An aspartate near the end of a target helix stood out at the binding site: side chains from both CDR2 and CDR3 of the starting nanobody (VHH) converged on it. The target was a glutathione S-transferase family protein from Rhodobacterales. All structures and binding effects described here were predicted by computation, and none was measured in a laboratory.

Target sequence: MAYHLYWLSGVPSVWRVMLALNLKKIRYTETRFDPGSAEMSDPSFLQINPRGQVPVLMTPDGPIRESLAILAYLDRVKSEPPLFGRSATEAGVIWQWIMDYENHLRGAMVTLATIAFTGEQKTRAADLAGAMQVGVREFATILHRLRLMPWLGGNKISAADIVLYPGIQWMRRSLDHLEPSELHDMMHNPALKNWEQKIERLPKFERTVPPGWSTDAPMNIVGLA

Starting nanobody: QLQLQESGPGLVKPSETLSLTCTVSGGSIKSFSYVWGWIRQPPGKGLEWIGDIRLRRNTKYNPSLENRVTISVDTSKNQFSLKLSSVTAADTAVYYCARFESLGRGKLRLDVRGQGTLVTVSS

Co-folded model of the target and the binder:
Amino acid sequence: MAYHLYWLSGVPSVWRVMLALNLKKIRYTETRFDPGSAEMSDPSFLQINPRGQVPVLMTPDGPIRESLAILAYLDRVKSEPPLFGRSATEAGVIWQWIMDYENHLRGAMVTLATIAFTGEQKTRAADLAGAMQVGVREFATILHRLRLMPWLGGNKISAADIVLYPGIQWMRRSLDHLEPSELHDMMHNPALKNWEQKIERLPKFERTVPPGWSTDAPMNIVGLA
Amino acid sequence: QLQLQESGPGLVKPSETLSLTCTVSGGSIKSFSYVWGWIRQPPGKGLEWIGDIRLRRNTKYNPSLENRVTISVDTSKNQFSLKLSSVTAADTAVYYCARFESLGRGKLRLDVRGQGTLVTVSS
């Protein structure tokens, strides 16, 4: 096989890569690490990624780390369907949505998930409130976009959708453990649910779902950020 | 349009297991954004939540029933089911399958309900 993926279950950046590989119908083999294992600190893996982090995609041209770099690589290897558009405007809009998430929403998602799954609601109440406010603000923009366009980047699925979808699913799981809020109501908006269902109907989508999410097993937040 | 249809025996003998299936049509149970479950209404009483299952997340049961109840999902058939063991006359009720939305901290909003099926526990 030409491609090999090193991954952890549930990591949003890994999920992006798996969605991209499936969307482009690129075959790959995989090594799944267990959370907290020493395998990611092993010298042989550190030669592949000096930070000891996943995802890493082994390619015929060597290893590539960082999920966005992997997506960019895959889009040049197999142009259809395009992840970053065909024009300057399409690329700019797609990247704008990616960077809005990375810079303005991802931190709130991480905060919500950490508090929800470690039981810190009382000791980090101010952080929780701040993350909720960020979520409401950023989701207002996302919901407005999805009322107007079938996909975040426009008329076709793109890297914007692939990048945001895993983080949004972590927010949903986190919110299940937190007191009702305006953000809960926003997460039930029909435009958002329809967008999610379109992604969930992609070929082989079930294979990308974090394995632990089908059980009552404790959530692992390692690598969430 | 999503439709939910209960099926199963309408008469169950005491001490046996009540078994019902909900067939979902016009939509998919594979969604992360919905919760699927069972409620019942005993004669002359209000609705009682039995339990729910969140595909790819937790199953939760009414504490008063949890020793006797199992809810399961068959995604290949777009179905979910209820088993309630060791039934007594107190389990006679109209049983409904339902789709819910999670509001947080275990709170649910009823979204879609089936027509209901009467199950009588009697010799």

Residues were numbered sequentially along each chain, without an antibody numbering scheme, which made that aspartate D176. Each round applied one or more replacements to the template, meaning the best design up to that point, and the variant was compared with it.

## Round 1: L103I

The L103I variant was predicted to bind more weakly than the template. In CDR3, L103 had only grazed target P180 and H184, and with isoleucine the binder could not be placed reliably. Such light contacts explained little, although branching closer to the backbone may have disturbed the loop.

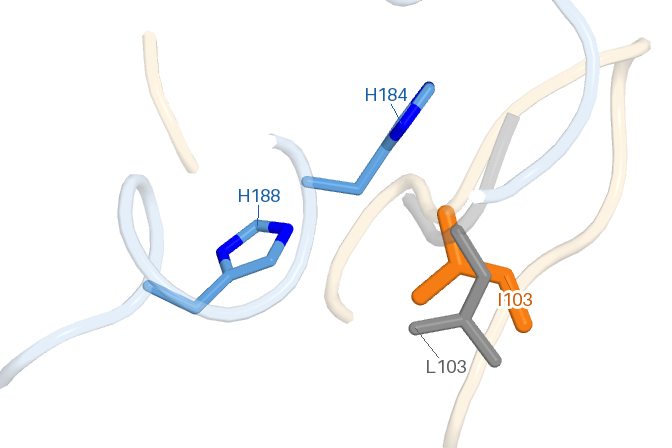
L103I beside target H184 and H188, with the old side chain in gray, the new one in orange and target residues in blue. These views use one predicted model apiece and draw its polar contacts as dashes; some don't hold up in repeat predictions, and the text doesn't count them.

## Round 2: S33G

Grafting S33G onto the template greatly loosened its modelled grip on the target. S33 of CDR1 had rested against target K193, whereas the glycine variant found no dependable binding position. Glycine removes the side chain and frees the backbone, and either change could have unsettled the loop.

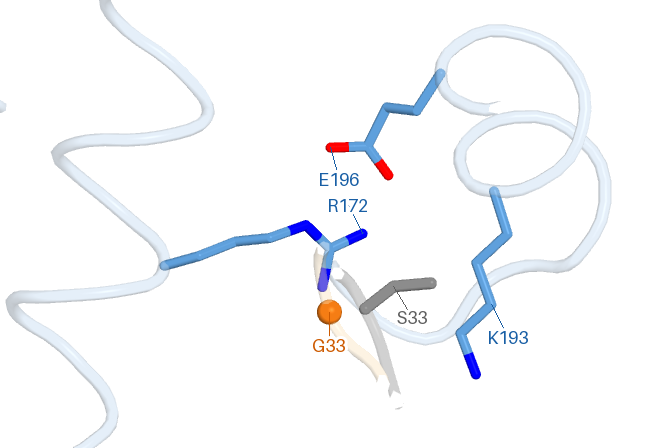
S33G with target R172, K193 and E196.

## Round 3: S102M

The model suggested that S102M left affinity far lower than before. In CDR3, S102 had hydrogen bonded to target D176 and made a backbone hydrogen bond with H188. The variant's placement was uncertain, but methionine lacks the hydroxyl and was probably too long for this polar niche.

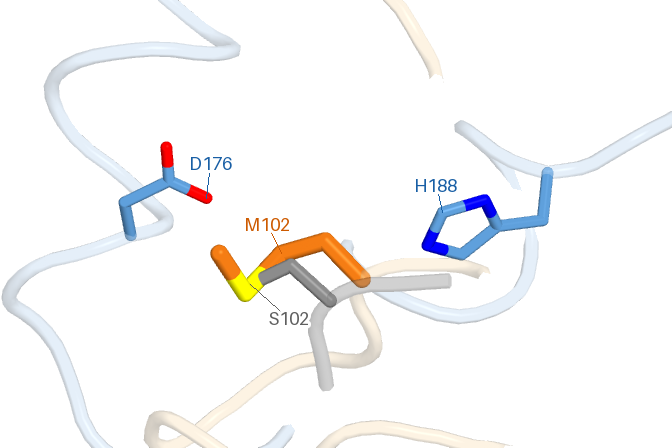
S102M laid onto the template's pose, with target D176 and H188.

## Round 4: R105V

With R105V, the complex was expected to form much more readily. R105 of CDR3 had lain along target H177, L178 and E179, forming a salt bridge with E179 and main-chain hydrogen bonds with D176 and L178. Valine retained the packing against H177 and L178 and the bond to L178, while binder R109 gained a salt bridge with target D185.

The charge at position 105 thus appeared dispensable. A compact, branched side chain may have suited the backbone pairing better than flexible arginine. R105V was carried forward.

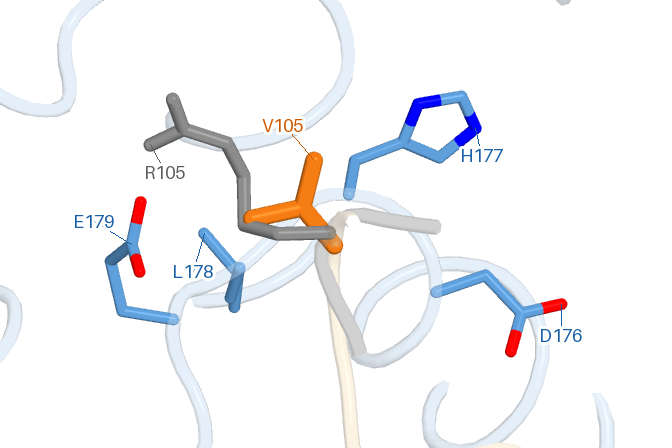
R105V with target D176, H177, L178 and E179.

## Round 5: R56K and E101R

Taken together, R56K and E101R gave a variant predicted to bind far less tightly than the template. R56 of CDR2 had formed a salt bridge with target E206, made a backbone hydrogen bond with R173 and leaned on V209 and W213. E101 of CDR3 had touched target H188 and paired with K193.

No reliable complex emerged. Lysine kept the charge at 56 but lost arginine's broad, flat tip, and arginine at 101 may have repelled K193. Their effects could not be separated.

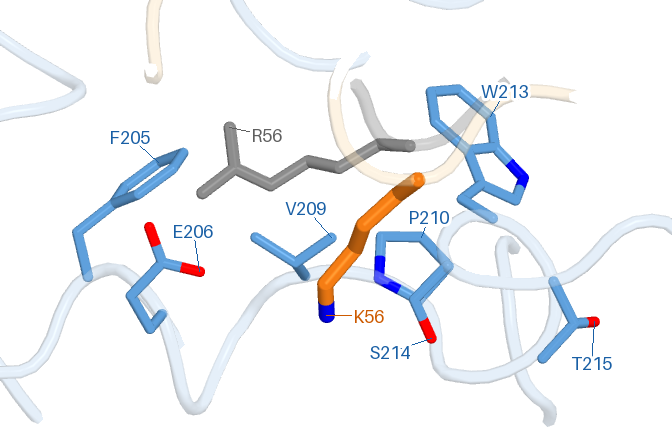
R56K laid onto the template's pose, near target E206, V209 and W213.

## Round 6: R56G and R109E

The computed affinity of the variant carrying R56G and R109E decreased sharply. Glycine removed the CDR2 side chain that had reached target E206, V209 and W213, while glutamate reversed the CDR3 charge that had paired with target D185. The binder's position was left unresolved, and lost contacts, charge repulsion or both could have been responsible.

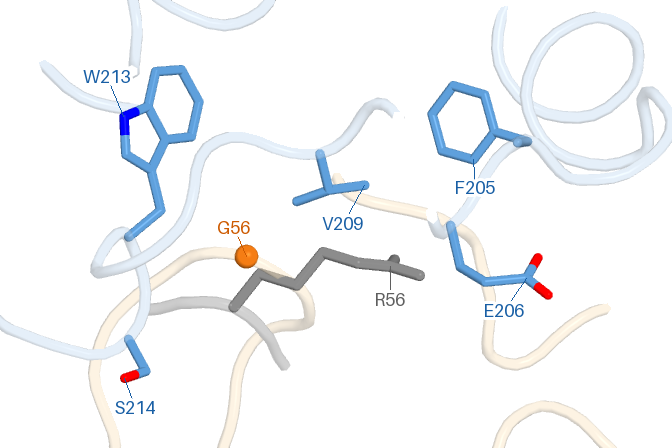
R56G near target E206, V209 and W213.

## Round 7: F32L

The F32L variant was expected to show weaker binding than the template. F32 of CDR1 had nestled against target Q169, E200, F205 and V209, of which leucine reached only E200 and F205. In this template, the smaller side chain seemed to fill the partly hydrophobic patch less fully.

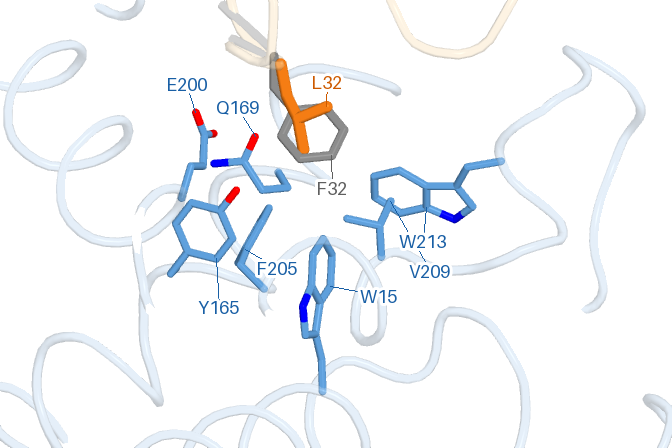
F32L among target Q169, E200, F205 and V209.

## Round 8: G104V

Introducing G104V into the template severely weakened its predicted hold on the target. G104 of CDR3 had skimmed target L175, D176, L178, P180 and H184, and the valine variant could not be positioned with confidence. The loop may have had little room there, or needed a backbone shape that glycine adopts more easily.

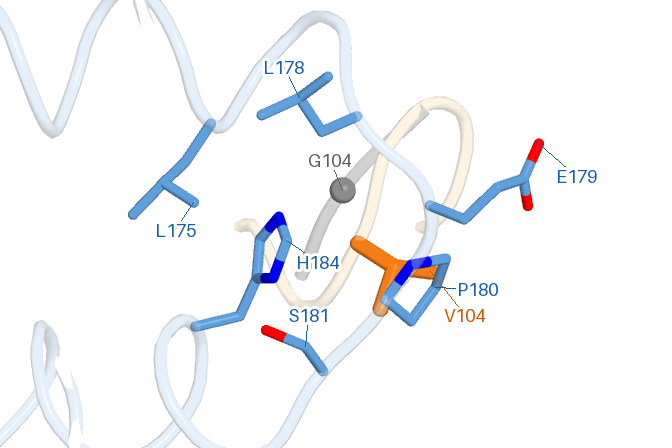
G104V laid onto the template's pose, near target L175, L178, P180 and H184.

## Round 9: F32I

According to the model, F32I left affinity lower than before. Like leucine, isoleucine in this CDR1 position kept target E200 and F205 but lost Q169 and V209. Added packing between binder N58 and target D216 evidently did not compensate. Hydrophobic character alone seemed insufficient to replace the ring in this template.

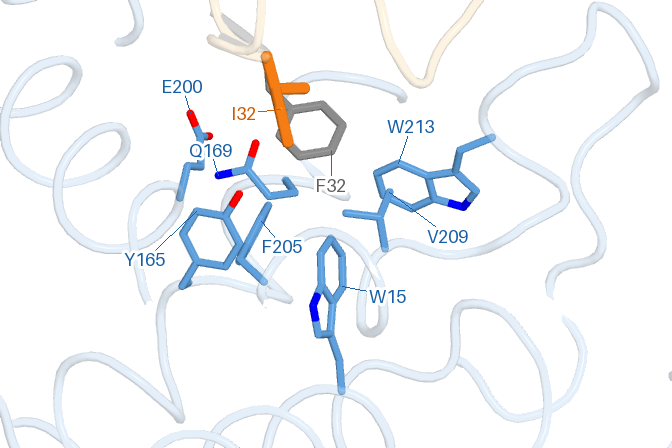
F32I among target Q169, E200, F205 and V209.

## Round 10: S33R

Once the binder underwent S33R, its complex was predicted to form far less readily. S33 of CDR1 had by then sat against both R172 and K193 of the target. The variant yielded no trustworthy arrangement, plausibly because a bulky cation fitted poorly beside basic residues. Together with the glycine result, this suggested a preference for a small, neutral side chain.

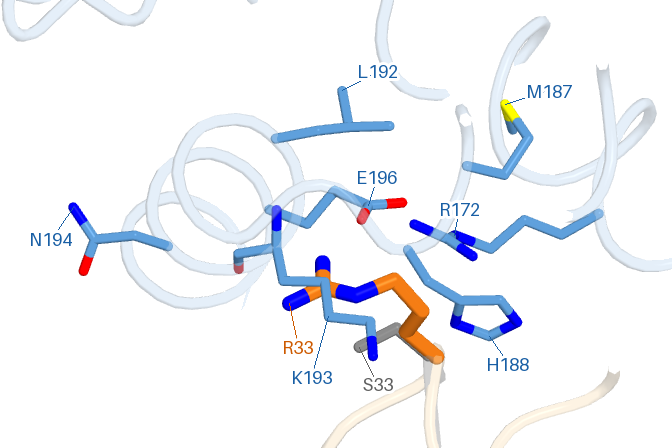
S33R laid onto the template's pose, near target R172, K193 and E196.

## Round 11: Y34E

Taken alone, Y34E gave a variant expected to bind about as tightly as the template. Y34 of CDR1 had lain against target K193, and glutamate formed a salt bridge with it instead. Pairing charges requires shedding water, which may explain the even trade. The template kept tyrosine.

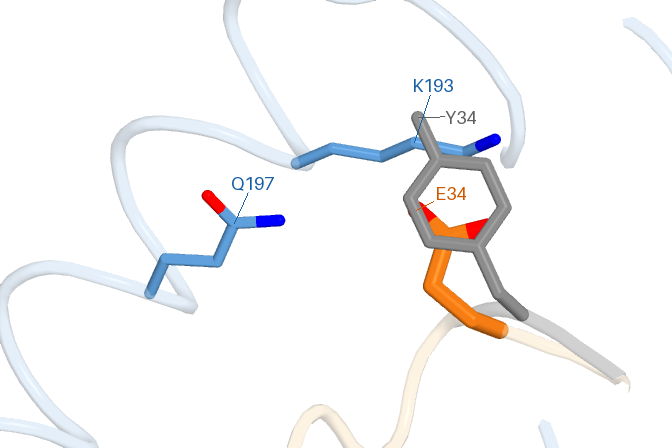
Y34E with target K193 and Q197.

## Round 12: R54S

The R54S variant's predicted affinity increased. R54 of CDR2, salt-bridged to target D176 in the starting design, only brushed it in this template, and serine merely grazed target S214. The gains lay elsewhere: binder F32 made a backbone hydrogen bond with target E200, binder Y34 hydrogen bonded to target K193, and binder R56 met target R172. Removing an underused, bulky cation may have let neighbouring residues settle. R54S joined R105V in the template.

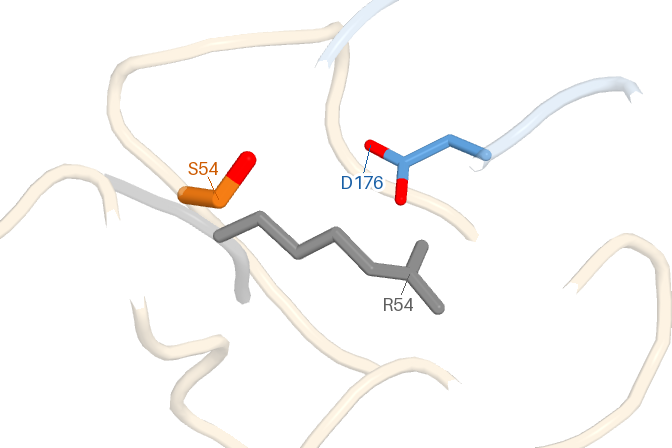
R54S with target D176.

## Round 13: F32L and T59P

The variant combining F32L and T59P was predicted to show stronger binding than the template. In CDR1, leucine preserved contact with target W15 and Q169 and the backbone hydrogen bond with E200, but gave up F205, V209 and W213. In CDR2, proline only brushed target S214, as threonine had. Binder K30 gained contact with target E206.

Proline may have stiffened CDR2, or R54S may have changed how leucine fitted since its poorer showing in round 7. Neither replacement was tested alone on this template, so neither could be credited. Both were carried forward.

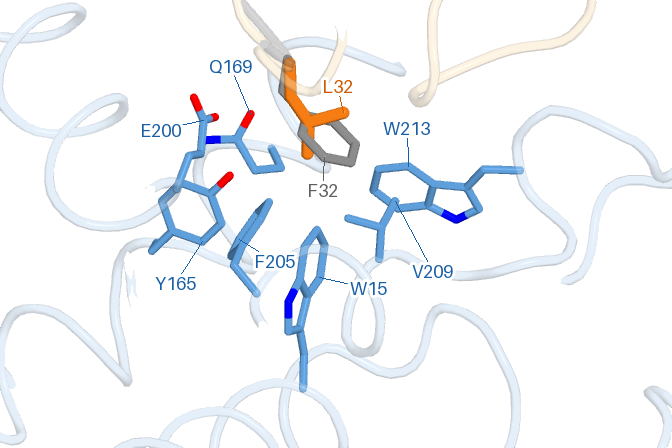
F32L near target W15, Q169, E200 and F205.

## Round 14: Y34D and G104H

Grafting Y34D and G104H onto the template greatly loosened its computed grip. In CDR1, aspartate lost tyrosine's contact with target K193 and found no stable partner. In CDR3, histidine left the surface that glycine had skimmed and only grazed target D185.

Binder S33 lost target R172 and K193, and binder R56 lost a salt bridge it had acquired with target D176. A new hydrogen bond from binder S31 to target E200, and packing of binder L32 against E200 and F205, apparently fell short of compensating. Crowding at 104 would agree with round 8, but the short aspartate could also have contributed.

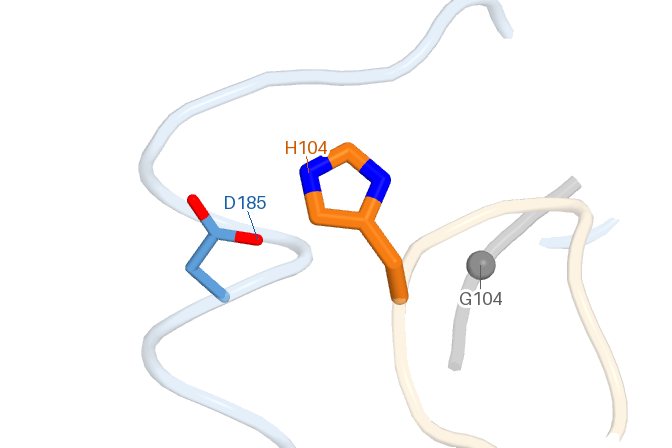
G104H beside target D185, with the old binder laid onto the new pose.

## The final design and the target's preferences

The best design came from round 13 and carried F32L, R54S, T59P and R105V. It was predicted to bind far better than the starting nanobody, through a confidently modelled interface.

Final nanobody: QLQLQESGPGLVKPSETLSLTCTVSGGSIKSLSYVWGWIRQPPGKGLEWIGDISLRRNPKYNPSLENRVTISVDTSKNQFSLKLSSVTAADTAVYYCARFESLGVGKLRLDVRGQGTLVTVSS

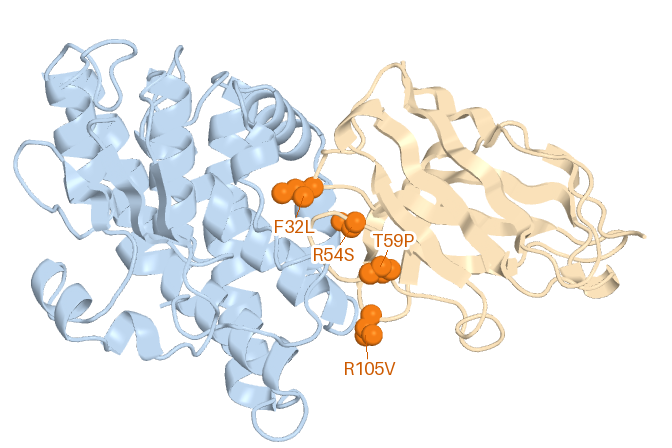
The whole final complex, with the target in pale blue, the binder in pale orange and side chains that differ from the start as orange spheres.

The predictions favored a binder that surrounded target D176 with arginines at 56 and 57 and a small hydrogen-bonding serine at 102. Further along CDR3, they favored leucine at 103, glycine at 104 and a compact valine at 105 pairing its backbone with target L178. Around target K193, the preferred design offered an acidic E101, a small, neutral S33 and a residue at 34 long enough to reach the lysine, with tyrosine and glutamate about equal. A hydrophobic residue at 32 met target W15 and Q169, with leucine prevailing over phenylalanine only alongside S54 and P59. Binder K30, N58 and K107 added contacts with target E206, D216 and P180, respectively, but were never varied.

The predictions disfavored bulk at 102 and 104, isoleucine at 103, glycine or arginine at 33, and arginine at 54 and 105. Replacing R56 and reversing the charge at 101 or 109 also appeared best avoided, although that evidence came only from paired replacements.